# Side-chain swaps in a minibinder against a Mov34/MPN/PAD-1 family protein

The target is a Mov34/MPN/PAD-1 family protein from Gammaproteobacteria.

Target sequence: MTETIARYRLQGASWTLAITNEAAAFFQRYVQRRWLNKESVGQLYTRDLTSREVIVERATLLTRVSAAWTWVSFDVKQAVAERAAMFEQGYHCLGLWHTHPEPIPQPSRKDLRLLKNHAAAAATQDYAGMVFAILGTRPLPLGLGIWVHDGEVLHEAAGETLGSPDQLKT

Starting binder sequence: MKLTREERLEELRRKKVGIARPGGIAKMFAEAKESGAKMSYSDLRRALRKPEDFTDEQVEELYDIVVAYIEKREAEQ

Structure prediction before any mutation:
Amino acid sequence: MTETIARYRLQGASWTLAITNEAAAFFQRYVQRRWLNKESVGQLYTRDLTSREVIVERATLLTRVSAAWTWVSFDVKQAVAERAAMFEQGYHCLGLWHTHPEPIPQPSRKDLRLLKNHAAAAATQDYAGMVFAILGTRPLPLGLGIWVHDGEVLHEAAGETLGSPDQLKT
Amino acid sequence: MKLTREERLEELRRKKVGIARPGGIAKMFAEAKESGAKMSYSDLRRALRKPEDFTDEQVEELYDIVVAYIEKREAEQ
């Protein structure tokens, strides 16, 4: 059964990003544990960009990547081709995700430069509003950081867990 | 009293978070065109990124487009 387990929102925005149990299960398969793990990178998709609650309906893994201890690069042609194929299946790309080996992730300077260069390269394409997700090792929502690029600045979204287990215990 | 160009540029910087979402520019453009906006999609994208490169008239139009978009989203909450 598909359920929303976490919501993320920017302060001052009227929309939310929802993470489902299915998307979380996908991310869990690619958690970068410390030793000898390669970083994973992929793309995020939704079926409806216009909703107030934007649901991450699908996440994918890009397979043509160069990864190092603190950064990853990916084949732009593969990413573009995947987006086109997904669009024909009714999915719209939300942005990128990748993994960090730390429990609660923060973008590195290399991540910010890579994202900024990618956003700038797509500036004639409606890159503003792109989601940038980083998966750390802690459970969601703490282990999944969400940022949204506005075309110039990267904004951190606040996450919250839905249906808190603590509320059920009291 | 009207905002100056510089005041509009400052407000546009502050309001960017209100339009930062997947598909936001496309929806904002569609709504702007329904309201008679003259700015092209390409110019809207470029102006949102670097409004200081555009004329006073274009900055004024951009500001009105952004404000209308944000206010509509706030009214829908």
């Amino acid at each position: 059964m598909t359920e929303t387990i976490a919501r993320y929102r920017l302060q001052g925005a009227s929309w939310t990003l929802a993470i489902t149990n299915e998307a979380a299960a996908f991310f869990q398969r690619y958690v970068q544990r410390r030793w000898l793990n390669k970083e994973s990178v992929g793309q995020l998709y939704t079926r409806d960009l216009t909703s107030r609650e934007v649901i991450v309906e699908r996440a994918t893994l890009l397979t043509r990547v160069s990864a190092a201890w603190t950064w990853v690069s990916f084949d732009v042609k593969q990413a573009v081709a995947e987006r086109a194929a997904m669009f024909e299946q009714g999915y719209h790309c939300l942005g990128l995700w990748h993994t960090h080996p730390e429990p609660i992730p923060q973008p590195s300077r290399k991540d910010l430069r890579l994202l900024k260069n990618h956003a700038a390269a797509a500036a004639t394409q409606d890159y503003a509003g792109m989601v940038f997700a980083i998966l750390g090792t802690r459970p969601l929502p703490l282990g999944l950081g969400i940022w949204v690029h506005d075309g110039e600045v990267l904004h951190e979204a606040a996450g919250e867990t839905l249906g808190s287990p603590d509320q059920l215990k009291t | 009293m009207k905002l100056t160009r510089e005041e509009r540029l400052e407000e546009l910087r502050r309001k960017k978070v209100g339009i930062a979402r997947p598909g936001g520019i496309a929806k904002m453009f569609a709504e702007a065109k329904e309201s008679g906006a003259k700015m092209s999609y390409s110019d809207l994208r470029r102006a949102l990124r670097k409004p200081e490169d555009f004329t006073d008239e274009q900055v004024e139009e951009l500001y009105d487009i952004v404000v209308a978009y944000i206010e509509k989203r706030e009214a829908e909450q």

All structures and binding effects here are computed predictions, and experiments might show something different.

(1) The binder swap G18A, in helix 1, increases predicted affinity. Gly18 only grazes target Gly12, and alanine adds a light touch on target Ala13. Larger changes occur nearby: binder Arg21 gains backbone-to-backbone hydrogen bonds with target Ala128 and Gly129, and binder Pro22 settles against target Leu49. Meanwhile, binder Lys16 loses its salt bridge to target Glu152, and binder Ala20 leaves target Asp150. Alanine favors a helix more than glycine does, so it may steady the approach to the following loop. This variant becomes the running best.

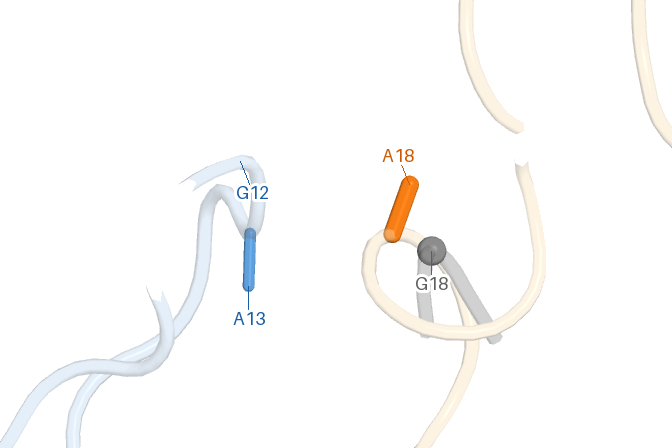
The G18A swap, with the old residue in gray, the new one in orange, and target Gly12 and Ala13 in blue. Each close-up shows one of several predicted models, with close polar atoms joined by dashes; some don't hold up in repeat predictions, and the text doesn't count them.

(2) With R45K, in helix 3, computed binding is essentially unchanged. Binder Arg45 rests against target Gln125, whereas lysine just brushes target Ala123, Thr124 and Gln125. Both side chains are long and positive, and the closer fit of arginine seems to add little. The swap is not kept.

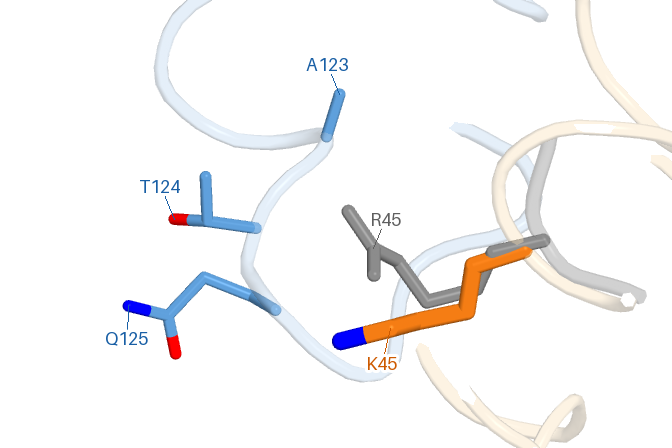
The R45K swap beside target Ala123, Thr124 and Gln125.

(3) The G24L variant ranks lower than the running best. Gly24, in the binder loop before helix 2, makes only glancing contact with target Asp126. Leucine lies against target Ala128, but binder Ile25 loses its own contact with that residue. The added bulk appears to displace a neighbor, and it may also restrict a turn that glycine makes easily. Gly24 stays.

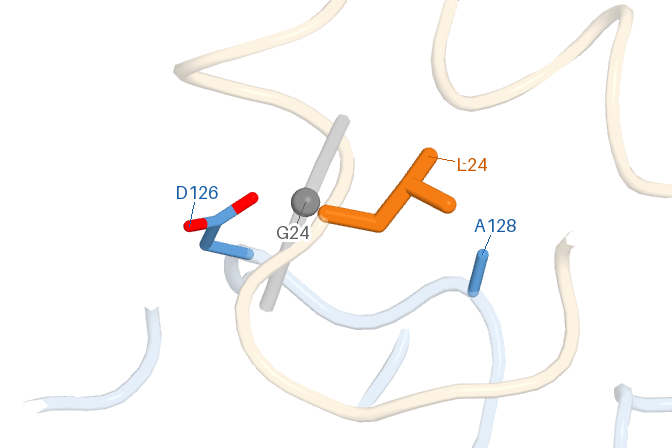
The G24L swap with target Asp126 and Ala128.

(4) Predicted affinity decreases sharply with R21F. In the binder loop, Arg21 lies along target Trp15, donates hydrogen bonds to the backbone of target Leu49 and Ser51, and pairs its own backbone with target Ala128 and Gly129. The variant cannot be placed reliably on the target, so its contacts are unknown. A phenyl ring has no hydrogen-bond donor, which plausibly makes it a poor substitute here. Arg21 is retained.

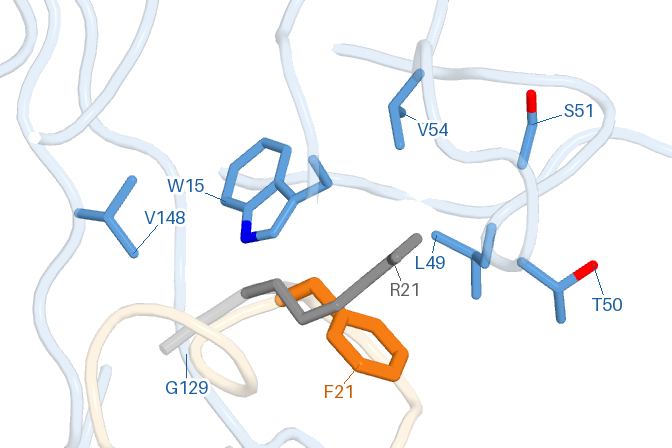
The R21F swap among target residues including Trp15, Leu49, Ser51 and Gly129.

(5) R73G, in helix 4, ranks far lower. Binder Arg73 barely reaches target Ser14, and glycine has only faint contact with target Ser14 and Arg52. Elsewhere, binder Pro22 comes away from target Trp15 and Leu49, and binder Ile25 stops packing against target Asp126. New polar links do not compensate: a salt bridge from binder Lys16 to target Glu152, and hydrogen bonds from binder Ala18 and Lys27 to target Ser14 and Thr50, respectively. The effect seems indirect, perhaps arising through the binder's own fold, and the swap is dropped.

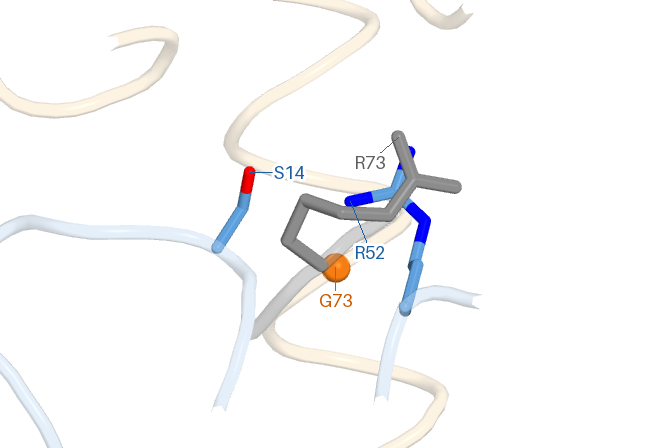
The R73G swap near target Ser14 and Arg52, with the old binder laid onto the new pose.

(6) Computed binding goes down steeply with I19S, at the end of helix 1. Binder Ile19 only skims target Ala128, and serine has no lasting target contact. However, binder Arg21 loses its backbone bonds to target Ala128 and Gly129, and binder Pro22 loses target Leu49. Binder Lys16 and Ala20 return to target Glu152 and Asp150, respectively, so the rearrangement that came with G18A is reversed. The hydrophobic isoleucine may support the loop from within the binder, as a small polar residue could not. Ile19 remains.

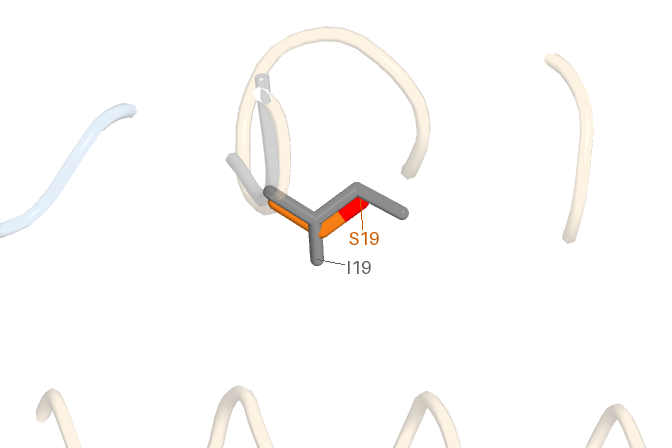
The I19S swap, with no target residue close enough to be drawn.

(7) Y41E, in helix 3, causes a large decrease in predicted affinity. Binder Tyr41 hydrogen-bonds to the backbone of target Gln125, while glutamate finds no stable partner. Binder Lys16 and Gln77 also lose their packing against target Asp150 and Ser14, respectively, although binder Arg21 gains contact with target Thr50. Glutamate is probably too short to replace tyrosine, and its charge may be unwelcome near target Asp126. The running best keeps Tyr41.

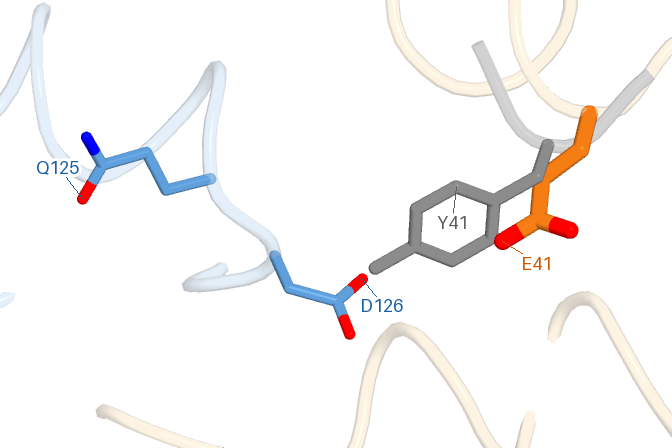
The Y41E swap beside target Gln125 and Asp126.

(8) The I25V variant ranks lower and is set aside. From helix 2, binder Ile25 lies across target Asp126, Tyr127 and Ala128, and its backbone hydrogen-bonds to that aspartate. Valine keeps only the Ala128 contact. Binder Pro22 also parts from target Leu49 and Tyr127, and binder Gln77 from target Ser14. Valine is similarly branched and hydrophobic but one carbon smaller, suggesting that reach matters along this target loop.

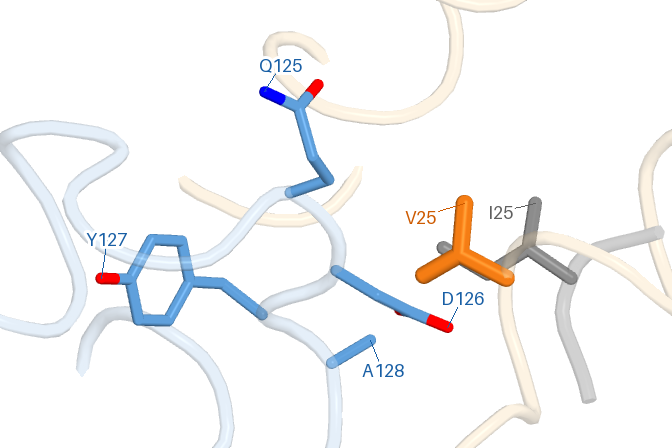
The I25V swap with target Gln125, Asp126, Tyr127 and Ala128.

(9) With A20K, computed binding goes down greatly. Ala20, in the binder loop, hydrogen-bonds through its backbone to target Trp15, and the lysine variant has no dependable bound arrangement. Lysine could in principle make the same backbone bond, so the likelier difficulty is fitting a long, charged side chain where the loop closely approaches the target, even with target Asp150 nearby. Alanine is kept.

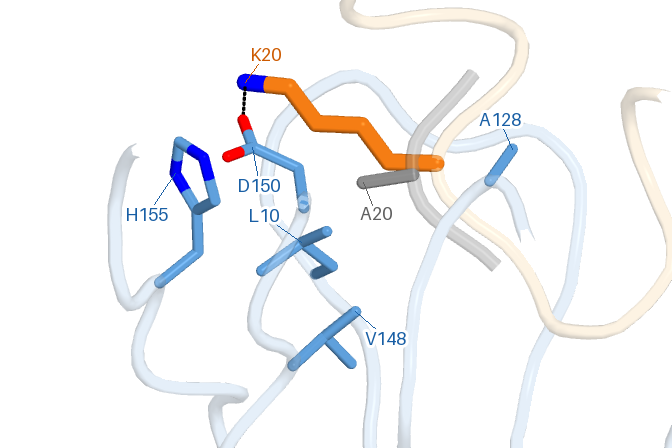
The A20K swap among target Leu10, Ala128, Val148, Asp150 and His155.

(10) R73M ranks far below the running best and is discarded. Binder Arg73 has just its marginal contact with target Ser14, yet with methionine the binder's placement becomes uncertain. The contacts do not explain this. Methionine suits helices, so the flexibility of glycine cannot account for both results at this position. Both swaps remove a positive charge, which may matter to the binder's structure or overall electrostatics.

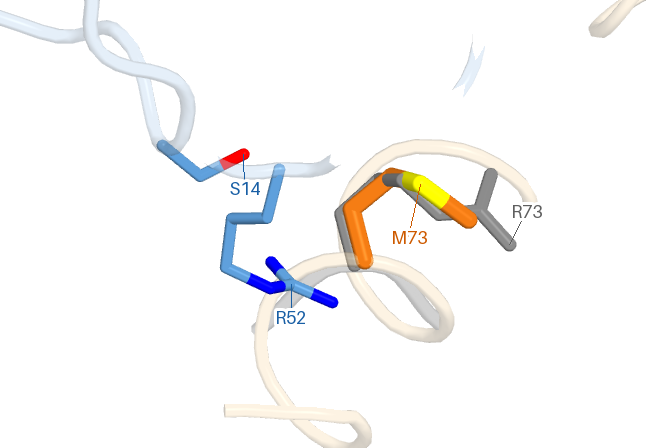
The R73M swap near target Ser14 and Arg52.

(11) Predicted affinity decreases with K27Y, in helix 2. Binder Lys27 lightly touches target Thr50, and tyrosine sits more fully against it, so the contacts offer no clear reason for the decline. One possibility is that a flexible, charged residue suits this position better than an aromatic ring does. Lys27 stays.

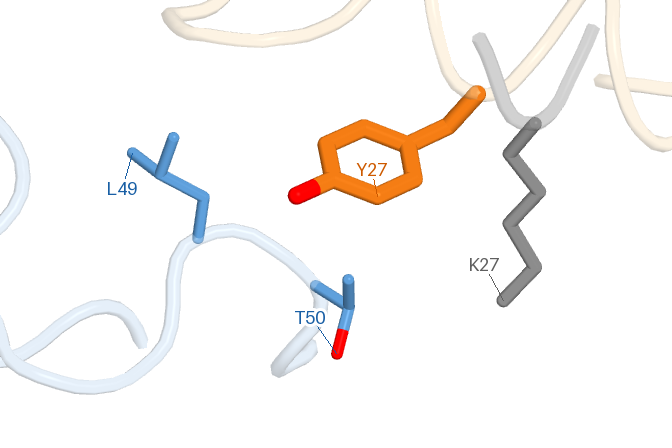
The K27Y swap beside target Leu49 and Thr50.

(12) Computed binding goes up with K16R, in helix 1. Binder Lys16 simply rests against target Asp150, whereas arginine forms a salt bridge with it and also leans on target Glu152. Binder Arg49 and Lys50 now meet that glutamate too. The broad guanidinium group of arginine may engage this acidic loop better than the amine of lysine does. K16R joins G18A in the running best.

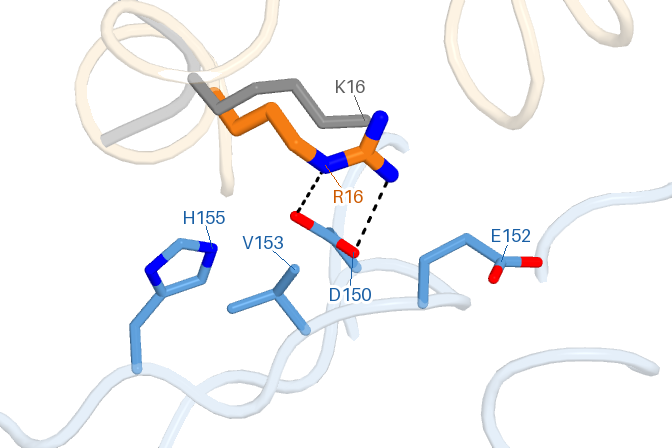
The K16R swap with target Asp150, Glu152, Val153 and His155.

(13) R21K ranks lower than the running best. Lysine preserves the pattern made by binder Arg21: packing against target Trp15, hydrogen bonds to the backbone of target Leu49 and Ser51, and backbone pairing with target Ala128 and Gly129. No lost contact accounts for the result, though the planar tip of arginine may offer better hydrogen-bond geometry or stack better on tryptophan. The swap is not carried forward.

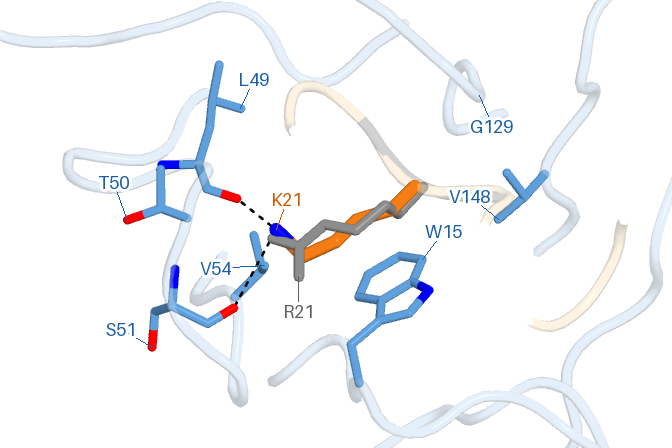
The R21K swap with target residues including Trp15, Leu49, Ser51 and Gly129.

(14) R21L decreases predicted affinity by a wide margin, and Arg21 again stays. No trustworthy complex emerges, so the fate of this binder position's contacts with target Trp15, Leu49 and Ser51 cannot be followed. Leucine and phenylalanine are both far more costly than lysine, which suggests that the site calls for a long side chain with a positive, hydrogen-bonding tip.

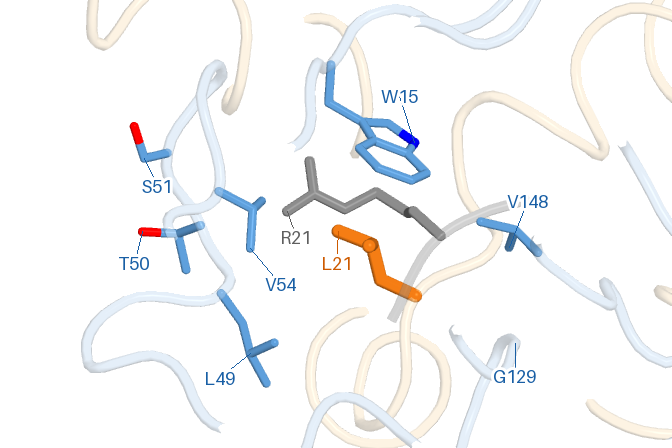
The R21L swap amid target residues including Trp15, Leu49, Ser51 and Val54.

(15) Q77T, at the binder's C-terminus, ranks about level with the running best. Gln77 has only slight contact with target Ser14, while threonine sits against target Arg52. Binder Arg49 also loses contact with target Glu152. These changes may offset each other, or the chain end may simply contribute little. The running best is unchanged.

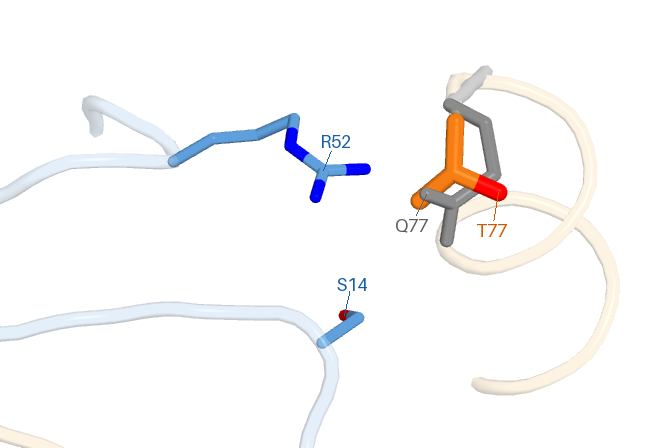
The Q77T swap near target Ser14 and Arg52.

(16) Computed binding goes down sharply with P22N. In the binder loop, Pro22 nestles among target Trp15, Leu49, Leu94, Tyr127 and Val131, whereas the asparagine variant yields no well-defined binding mode. Proline probably both fills this hydrophobic pocket and stiffens the loop, and a flexible, polar residue is poorly suited to either role. Pro22 is retained.

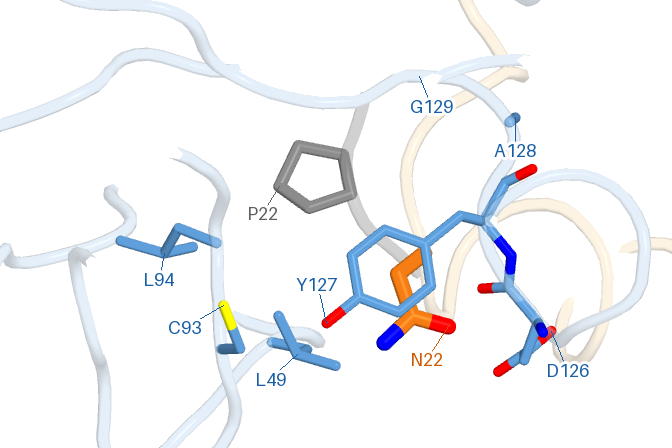
The P22N swap with target residues including Leu49, Leu94 and Tyr127, the variant laid onto the earlier design's pose.

(17) I25V, now in a binder carrying Arg16, again ranks lower. Binder Ile25 spans target Asp126, Tyr127 and Ala128, but this time valine holds no persistent target contact. Binder Arg21 loses its backbone bonds with target Ala128 and Gly129, and binder Pro22 loses target Tyr127. New packing of binder Arg16 and Ala20 against target Asp150 does not make up the difference. The decline in both backgrounds suggests that isoleucine helps seat the neighboring loop, and Ile25 is kept.

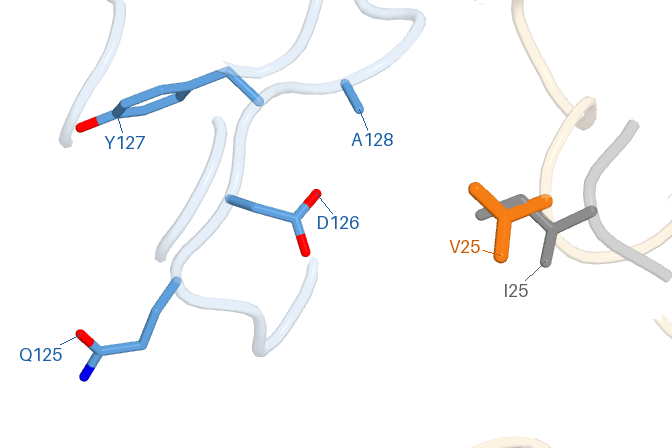
The I25V swap beside target Gln125, Asp126, Tyr127 and Ala128.

The best design overall is G18A/K16R. It ranks far higher than the starting binder, and its interface is predicted with confidence.

Final binder sequence: MKLTREERLEELRRKRVAIARPGGIAKMFAEAKESGAKMSYSDLRRALRKPEDFTDEQVEELYDIVVAYIEKREAEQ

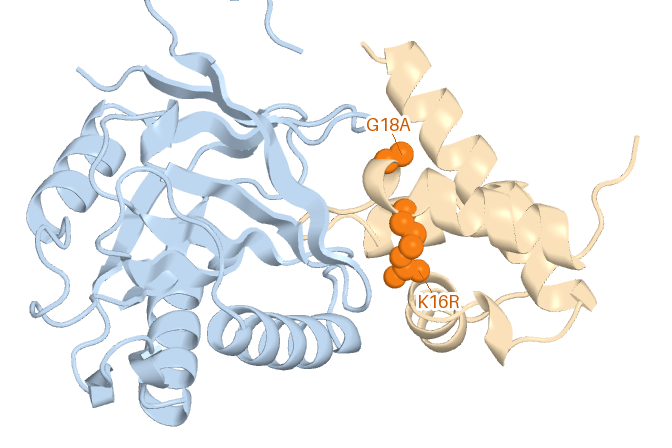
The whole final complex, with the target in pale blue, the binder in pale orange and the side chains changed by G18A/K16R as orange spheres.

For this target, the predictions favor an interface centered on the binder's loop between helices 1 and 2. Position 21 does best with arginine, which lies along target Trp15 and hydrogen-bonds to the backbone of target Leu49 and Ser51. Position 22 favors proline in the hydrophobic pocket, and the small Ala20 and Gly24 are preferred to the larger residues tried. Just past the loop, binder Ile25 has the reach to cover target Asp126 through Ala128. That aspartate also takes hydrogen bonds from the binder backbone at Gly23, Ile25 and Ala26, and from the side chain of binder Tyr41.

In binder helix 1, the predictions favor Arg16 against target Asp150 and Glu152, along with Ala18 and hydrophobic Ile19, which probably position the loop. Binder Val17 contacts target Leu10, Gly12 and His155, although no variant tests it. Binder positions 45 and 77 tolerate lysine and threonine, respectively.

The predictions disfavor hydrophobic replacements for binder Arg21, a polar residue at Pro22, added bulk at Ala20 or Gly24, smaller residues at Ile19 or Ile25, an acid at Tyr41 and tyrosine at Lys27. They also argue against replacing binder Arg73, which, like Ile19, matters greatly to computed binding despite scarcely meeting the target.